# A nanobody against a staphylococcal class D beta-lactamase

The target was a class D beta-lactamase from Staphylococcus, possibly a single domain of the full protein.

Target sequence: VMYSMKKDKYYIYNEKESRKRYSPDSTYKIYLAMFGLDRHIISDKNSRMSWNHKHYPFDAWNKEQDLNTAMQNSVNWYFERISNQIPKNYTAAQLKQLNYGNENLGSYKSYWMEDSLKISNLEQVIVFKNMMEQNNHFSKKAKNQLSSSLLIKKNEKYELYGKTGTGIVNGKYNNGWFVGYVITNHDKYYFSTHLSDEKASGENAKLINEKILKEMGVLNGQ

Starting nanobody: EVQLVESGGGLVQPGGSLRLSCAASGRTDGILVMGWFRQAPGKGRELVASIIGDNGLTYYPDSVEGRFTISRDNAKRMVYLQMNSLRAEDTAVYYCAALVLGRGATVKSYWGQGTQVTVSS

In silico complex, binder last:
Amino acid sequence: VMYSMKKDKYYIYNEKESRKRYSPDSTYKIYLAMFGLDRHIISDKNSRMSWNHKHYPFDAWNKEQDLNTAMQNSVNWYFERISNQIPKNYTAAQLKQLNYGNENLGSYKSYWMEDSLKISNLEQVIVFKNMMEQNNHFSKKAKNQLSSSLLIKKNEKYELYGKTGTGIVNGKYNNGWFVGYVITNHDKYYFSTHLSDEKASGENAKLINEKILKEMGVLNGQ
Amino acid sequence: EVQLVESGGGLVQPGGSLRLSCAASGRTDGILVMGWFRQAPGKGRELVASIIGDNGLTYYPDSVEGRFTISRDNAKRMVYLQMNSLRAEDTAVYYCAALVLGRGATVKSYWGQGTQVTVSS
Repeated sequence: VMYSMKKDKYYIYNEKESRKRYSPDSTYKIYLAMFGLDRHIISDKNSRMSWNHKHYPFDAWNKEQDLNTAMQNSVNWYFERISNQIPKNYTAAQLKQLNYGNENLGSYKSYWMEDSLKISNLEQVIVFKNMMEQNNHFSKKAKNQLSSSLLIKKNEKYELYGKTGTGIVNGKYNNGWFVGYVITNHDKYYFSTHLSDEKASGENAKLINEKILKEMGVLNGQ
Repeated sequence: EVQLVESGGGLVQPGGSLRLSCAASGRTDGILVMGWFRQAPGKGRELVASIIGDNGLTYYPDSVEGRFTISRDNAKRMVYLQMNSLRAEDTAVYYCAALVLGRGATVKSYWGQGTQVTVSS
């Protein structure tokens, strides 16, 4: 799914599949970061969290984090710590206001990681675009901090922002996401690419999305 | 597999117009992006237009913006390139291309054989 800000239009591949809801996995970290900023659990001046010395299988997780490093390395313990400081009723109100998928928080424990919370590919684009672009209670400063944490690549032709998500069910990759936006000299595009078949990883969703943007000429300035 | 066949090329005077057509056949349900590329002698292929979706999100490089228009007819499985205000530097072989989603999260580009456009007085 792709949205053009200049044209105010959505472009959908596989309309029926784009409306099916899946776990957002690590793409929900976009919203955990925004809620953490809104509640002042983290700020532009202080987003650091000390590592609790629990050994994780990824070296990048086994140290102090800030919002940028946690987002770039998808550091689960950082966002779980944010979630643990957010009351369930606050999250429920935010998801309702955002129209975030099924809005189902379940037991309110890691509900975004192959659990109760589900969202469609079309909803990922609508919700993210509306959260970032509409006048709402999220401050401009919070939106700028979130965008900084999502930056993937910047050059003279474009700025690419996004977050991958990968779900494993029964030992197989079957839920892959890449959600984000790209700013060019001519337009701003919000996008989400979702995979639900073999090799459905967030990395593969990102690769496919980048190829689409390239074939459209967005990444090359052509 | 997707097969692409271009038509509508030819000789035209500067300032003239041509309309290129691309017929898509085969397994077209996986097509993500359709586009037109051109290749002048001794140069690489360059994108001149792309289109995604039924109502068409389009992109054009500065060299053709305002002169070229891509459109599609999904019922006929056709993609068109309307080329107006043609210049000598538009002389090239024009290729239709499709980016297609395959099984196992793979993507593959398919190309037509090309149609010659010559702009000469």

The site joined a helix, carrying target I208, K211, I212, E215 and M216, to strand and loop residues including K7, Y11 and Y13. Numbering is sequential along each chain and follows no antibody scheme. Nothing was made or tested in a laboratory, so all structures and binding effects are predictions.

## Trial 1: V33T + I52L + A105P

The predicted effect of V33T + I52L + A105P was strongly negative. Binder V33 had rested against target I212, E215 and M216, and binder I52 against M216, while A105 in CDR3 only skirted the target. The variant had no reliable pose. Threonine may have been too polar for that patch, but the three mutations could not be separated.

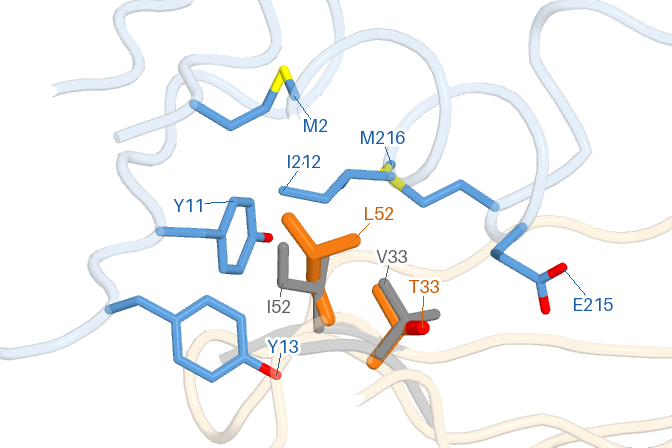
I52L and V33T laid onto the earlier pose near target I212, E215 and M216, with old side chains gray, new ones orange and target residues blue. In every panel, a dashed line is a polar contact in that particular model; a bond that most other predictions lack is treated as absent in the text.

## Trial 2: I52F + N55T

With I52F + N55T, both in CDR2, the modelled interaction became much weaker and no convincing complex emerged. Binder N55 had only grazed target K9 and Y11. An aromatic ring at binder 52 may have crowded target M216, although threonine could also have disturbed the loop.

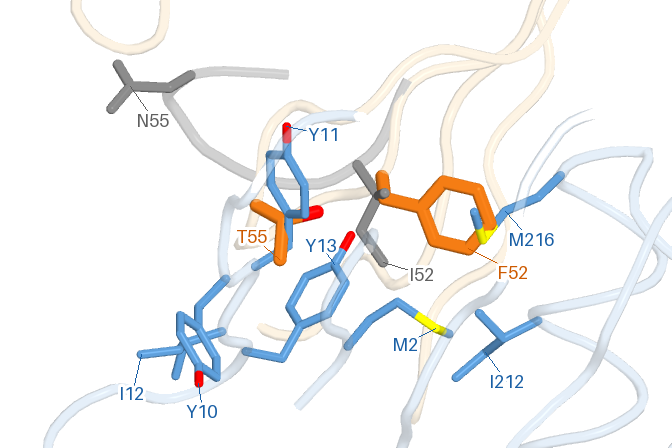
I52F and N55T laid onto the earlier pose near target Y11, I212 and M216.

## Trial 3: L32Y + N55I

L32Y + N55I had a large negative predicted effect. Binder L32 in CDR1 had nestled against target Y13 and I212, where tyrosine was perhaps too bulky. Without a dependable pose, its role could not be distinguished from that of the isoleucine in CDR2.

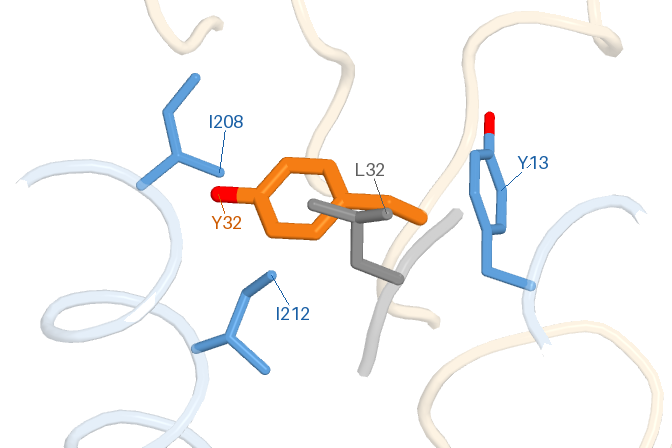
L32Y beside target Y13, I208 and I212.

## Trial 4: G56D + G104Y

G56D + G104Y left the modelled interaction essentially unchanged. Binder D56 brushed target Y11 as glycine had, while Y104 in CDR3 settled against target K199. Binder D54 and N55 gained hydrogen bonds to the target backbone, but binder Y59 lost contact with target M216. These shifts may have cancelled, and the starting design remained the running best.

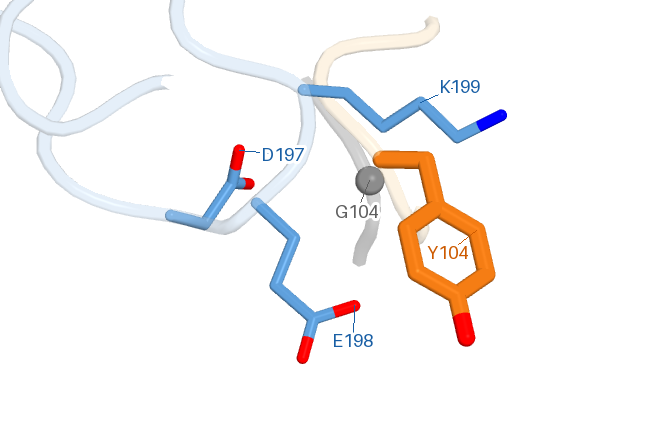
G104Y beside target D197, E198 and K199.

## Trial 5: Y59W + L101D + G104I

The modelled interaction weakened sharply with Y59W + L101D + G104I, and the pose became uncertain. Binder Y59 in CDR2 had lain against target M216, G217 and Q222, hydrogen-bonding to the backbone of the latter two. Tryptophan lacks its hydroxyl and needs more room. The CDR3 positions had made only glancing contacts, but a new charge near target I208 could also have hurt.

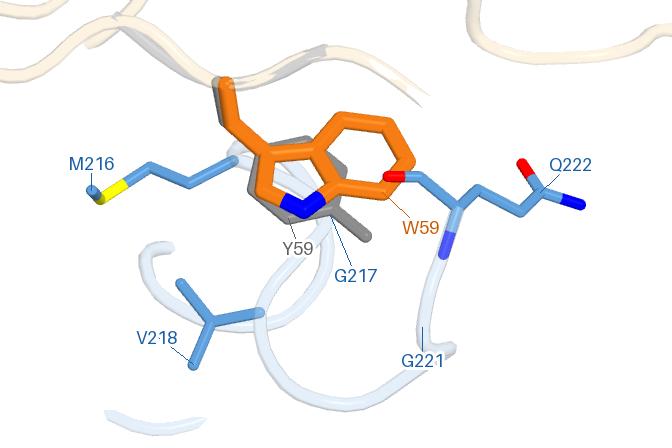
Y59W laid onto the earlier pose near target M216, G217 and Q222.

## Trial 6: V33I + G56F + T58Q

For V33I + G56F + T58Q, the predicted effect was negative. Binder I33 kept only I212 of valine's target partners, F56 found no lasting contact, and Q58 lacked the backbone hydrogen bond that T58 had made to target K7. Binder S50 also left target M216 as framework F37 and L47 met the helix, suggesting that the nanobody had shifted.

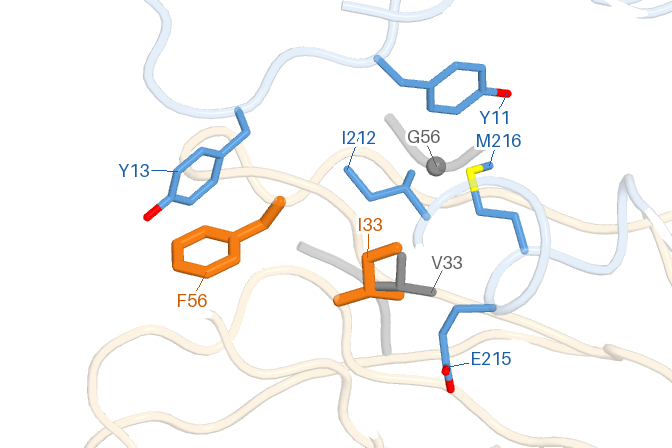
V33I and G56F near target Y11, I212, E215 and M216.

## Trial 7: Y59N + V107A

Y59N + V107A made the modelled interaction much stronger. Binder N59 exchanged tyrosine's broad contact for a hydrogen bond to the backbone of target M216. In CDR3, A107 gave up valine's packing against target I208 and K211 but hydrogen-bonded to K211 through its backbone, and binder A105 now met target K199. Smaller side chains plausibly allowed a closer approach, though neither mutation was tried alone. The pair entered the running best.

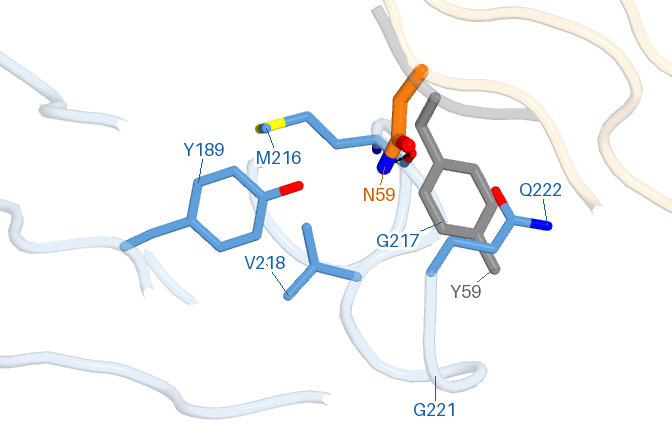
Y59N beside target Y189, M216, G217 and Q222.

## Trial 8: S50A + G56I + L99V

A strongly negative predicted effect followed S50A + G56I + L99V. Binder A50 still touched target M216 but lacked the hydroxyl that had bonded to its backbone. The shorter V99 in CDR3 kept target K211 and E215 but no longer reached I212, and binder I56 made no stable contact. Hydrogen bonds from binder D29 to target Y13 and binder N55 to target Y10 also vanished, so the losses spanned all three CDRs.

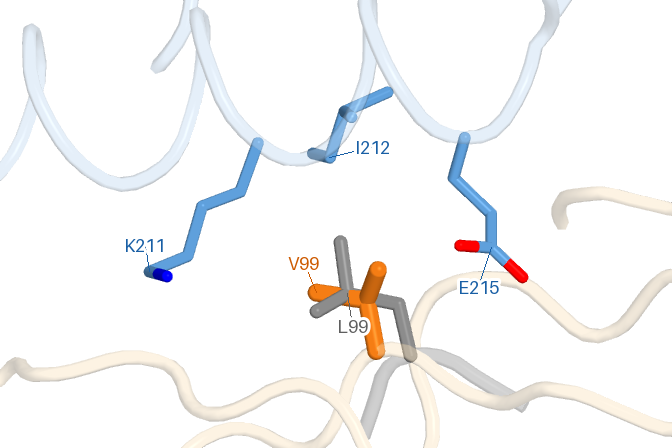
L99V beside target K211, I212 and E215.

## Trial 9: V33D + N55R

V33D + N55R greatly weakened the modelled interaction, leaving no trustworthy pose. Binder V33 had touched target I212 and E215, so aspartate probably brought a negative charge against both a hydrophobic side chain and another carboxylate. Arginine may have contributed by disturbing binder N55's contacts with target Y10 and Y11.

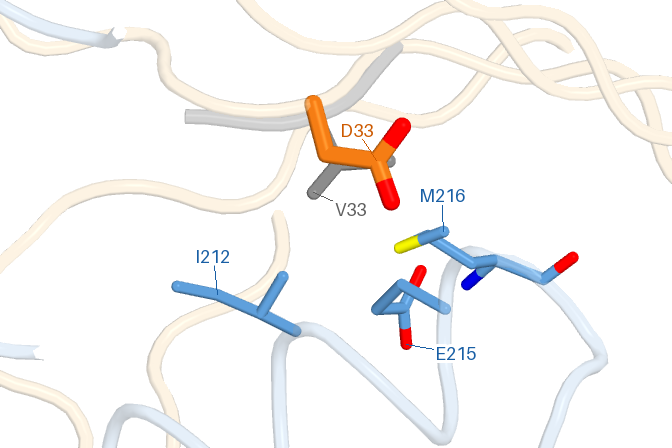
V33D laid onto the earlier pose near target I212, E215 and M216.

## Trial 10: L32M + L57S

The predicted effect of L32M + L57S was negative. Binder M32 retained target Y13 but traded I212 for I208. In CDR2, S57 gained a hydrogen bond to the backbone of target Y10 and still touched Y11, but gave up leucine's packing against K7 and Y189. Binder V33 also lost target I212, and binder S50 its bond to target M216. The new contacts apparently could not repay these losses.

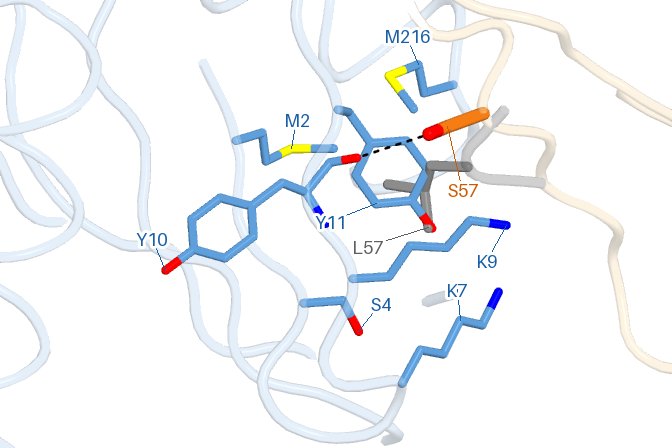
L57S near target K7, Y10, Y11 and M216.

## Trial 11: N55P + S109T

With N55P + S109T, the modelled interaction grew stronger. Binder P55 stayed against target Y11 while giving up asparagine's hydrogen bond to Y10, and binder T109 in CDR3 kept serine's bond to target E215. The contacts did not explain the gain, though proline may have steadied the CDR2 turn. Both mutations were carried forward.

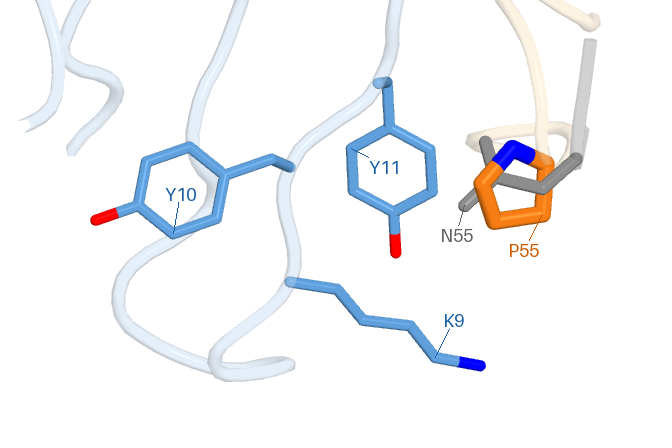
N55P beside target K9, Y10 and Y11.

## Trial 12: D54N + T109I

D54N + T109I was strongly negative in its predicted effect. Binder residue 54 kept its backbone-to-backbone hydrogen bond with target I12. Binder I109 still touched target E215 but could not hydrogen-bond to it. Covering a carboxylate with hydrocarbon was a plausible cost, although the charge removed at binder 54 may also have mattered.

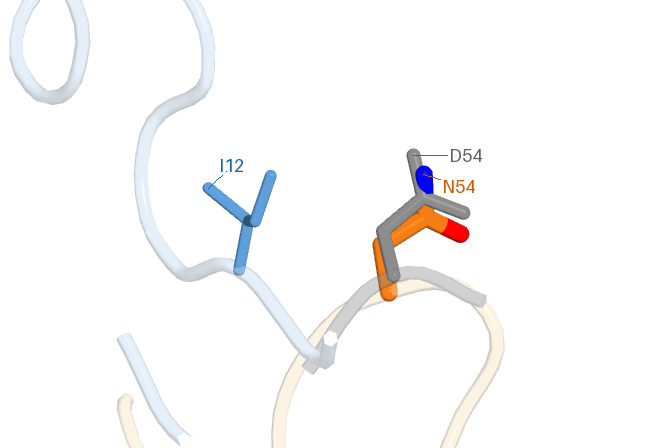
D54N beside target I12.

## Trial 13: D54E + A107G

The modelled interaction became weaker with D54E + A107G. Both binder positions kept their backbone hydrogen bonds, to target I12 and K211 respectively. Binder A105 moved from target K199 to L195, and binder L101 reached target I208. These shifts offered no clear explanation, though glycine may have loosened CDR3.

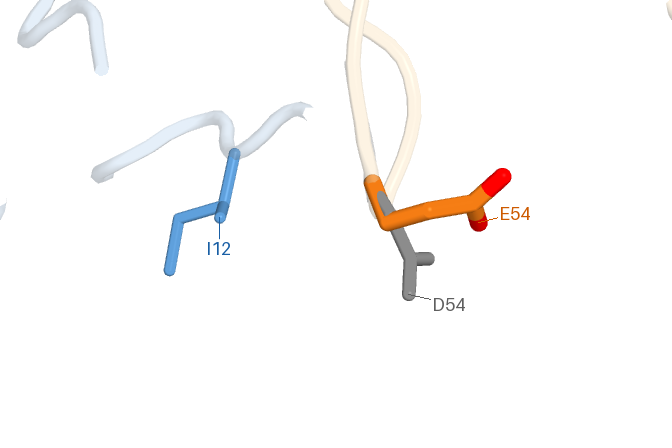
D54E beside target I12.

## Trial 14: P55M + G56F

For P55M + G56F, the predicted effect was large and negative. Binder F56 lay against target K9 and Y10, but M55 lost proline's contact with Y11, and the backbone bond between binder D54 and target I12 disappeared. Replacing proline and glycine together probably reshaped the turn.

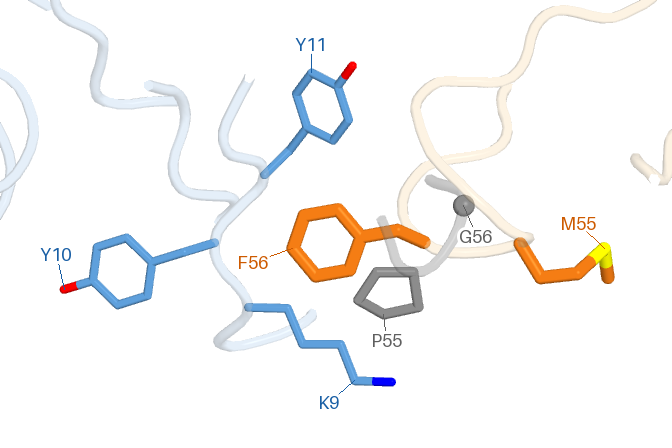
P55M and G56F near target K9, Y10 and Y11, with the old binder laid onto the new pose.

## Trial 15: L32I + I52L + G102L

L32I + I52L + G102L had a positive predicted effect. Binder I32 preserved the packing against target Y13 and I212, while L52 reached target M2 as well as M216. Binder L102 had no persistent contact, but elsewhere in CDR3, L101 met target Y13 and A107 met target I208. Hydrophobic fit seemed to improve, and all three mutations joined the running best. I52L had also appeared in trial 1, so that result probably reflected its companions or the earlier background.

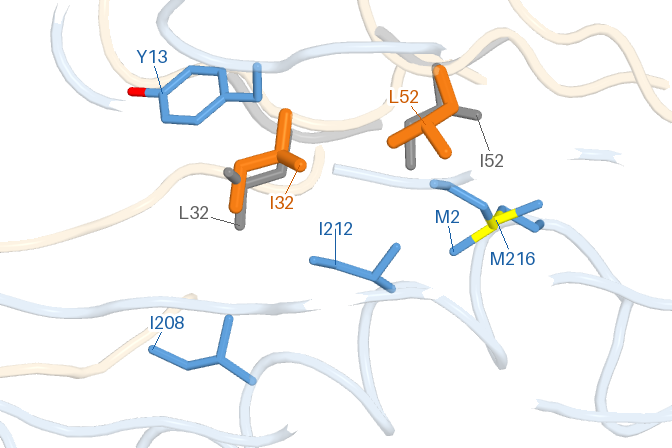
L32I and I52L near target M2, Y13, I212 and M216.

## Trial 16: L99F + A105N

The predicted effect of L99F + A105N was neutral. Binder F99 covered target K211, I212 and E215, as leucine had. Binder N105 traded packing on target K199 and N204 for L195, and hydrogen-bonded to S196, E198 and N204. Binder V33, L101 and A107 meanwhile lost hydrophobic contacts, perhaps offsetting those bonds. Neither mutation was kept.

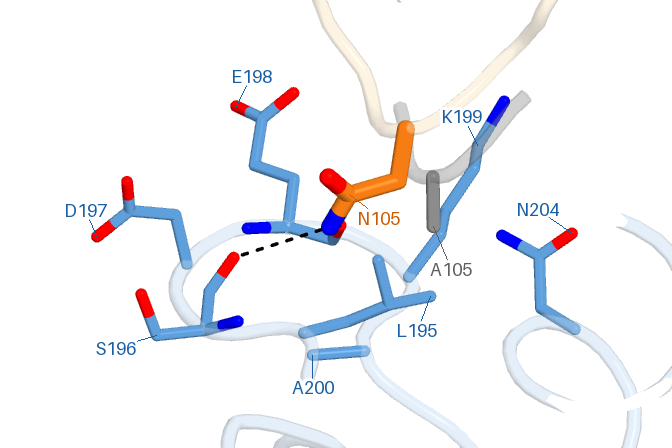
A105N near target L195, S196, E198, K199 and N204.

## The final design

The best design came from trial 15 and carried L32I + I52L + N55P + Y59N + G102L + V107A + S109T. Its modelled interaction was much stronger than the starting one, and its interface was predicted with confidence.

Final sequence: EVQLVESGGGLVQPGGSLRLSCAASGRTDGIIVMGWFRQAPGKGRELVASILGDPGLTNYPDSVEGRFTISRDNAKRMVYLQMNSLRAEDTAVYYCAALVLLRGATAKTYWGQGTQVTVSS

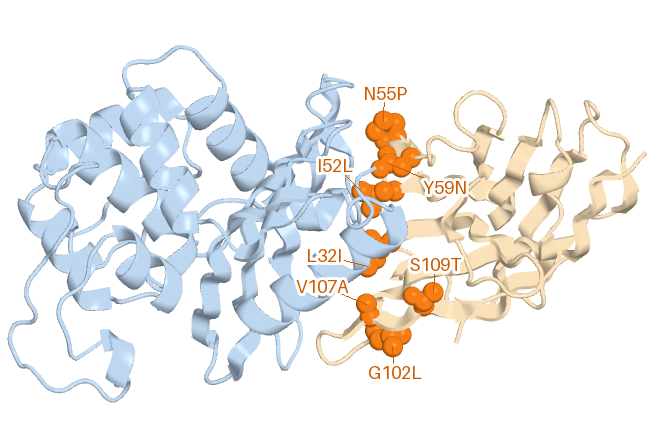
The final complex, with the target pale blue, the binder pale orange and side chains that differ from the start shown as orange spheres.

## What the target wanted from a binder

The predictions favored medium-sized aliphatic side chains at binder 32, 33, 52, 57 and 99, covering target I212, M216, Y11, Y13 and M2. Phenylalanine appeared tolerable at binder 99, and every variant that replaced binder V33 fared worse.

Around this core, they favored short polar side chains: binder S50 and N59 for the backbone of target M216, and a hydroxyl at binder 109 for target E215. Alanine at binder 107 went with a backbone bond to target K211, while binder D54, P55 and G56 suited the turn beside target Y11 and I12.

Because mutations always came in groups, the warnings apply to individual positions only by inference. The predictions argued against aromatic rings at binder 32 and 52, polar or charged residues at 33, bulky hydrophobic groups at 56, shorter side chains at 57 and 99, and removal of the hydroxyls at 50 and 109.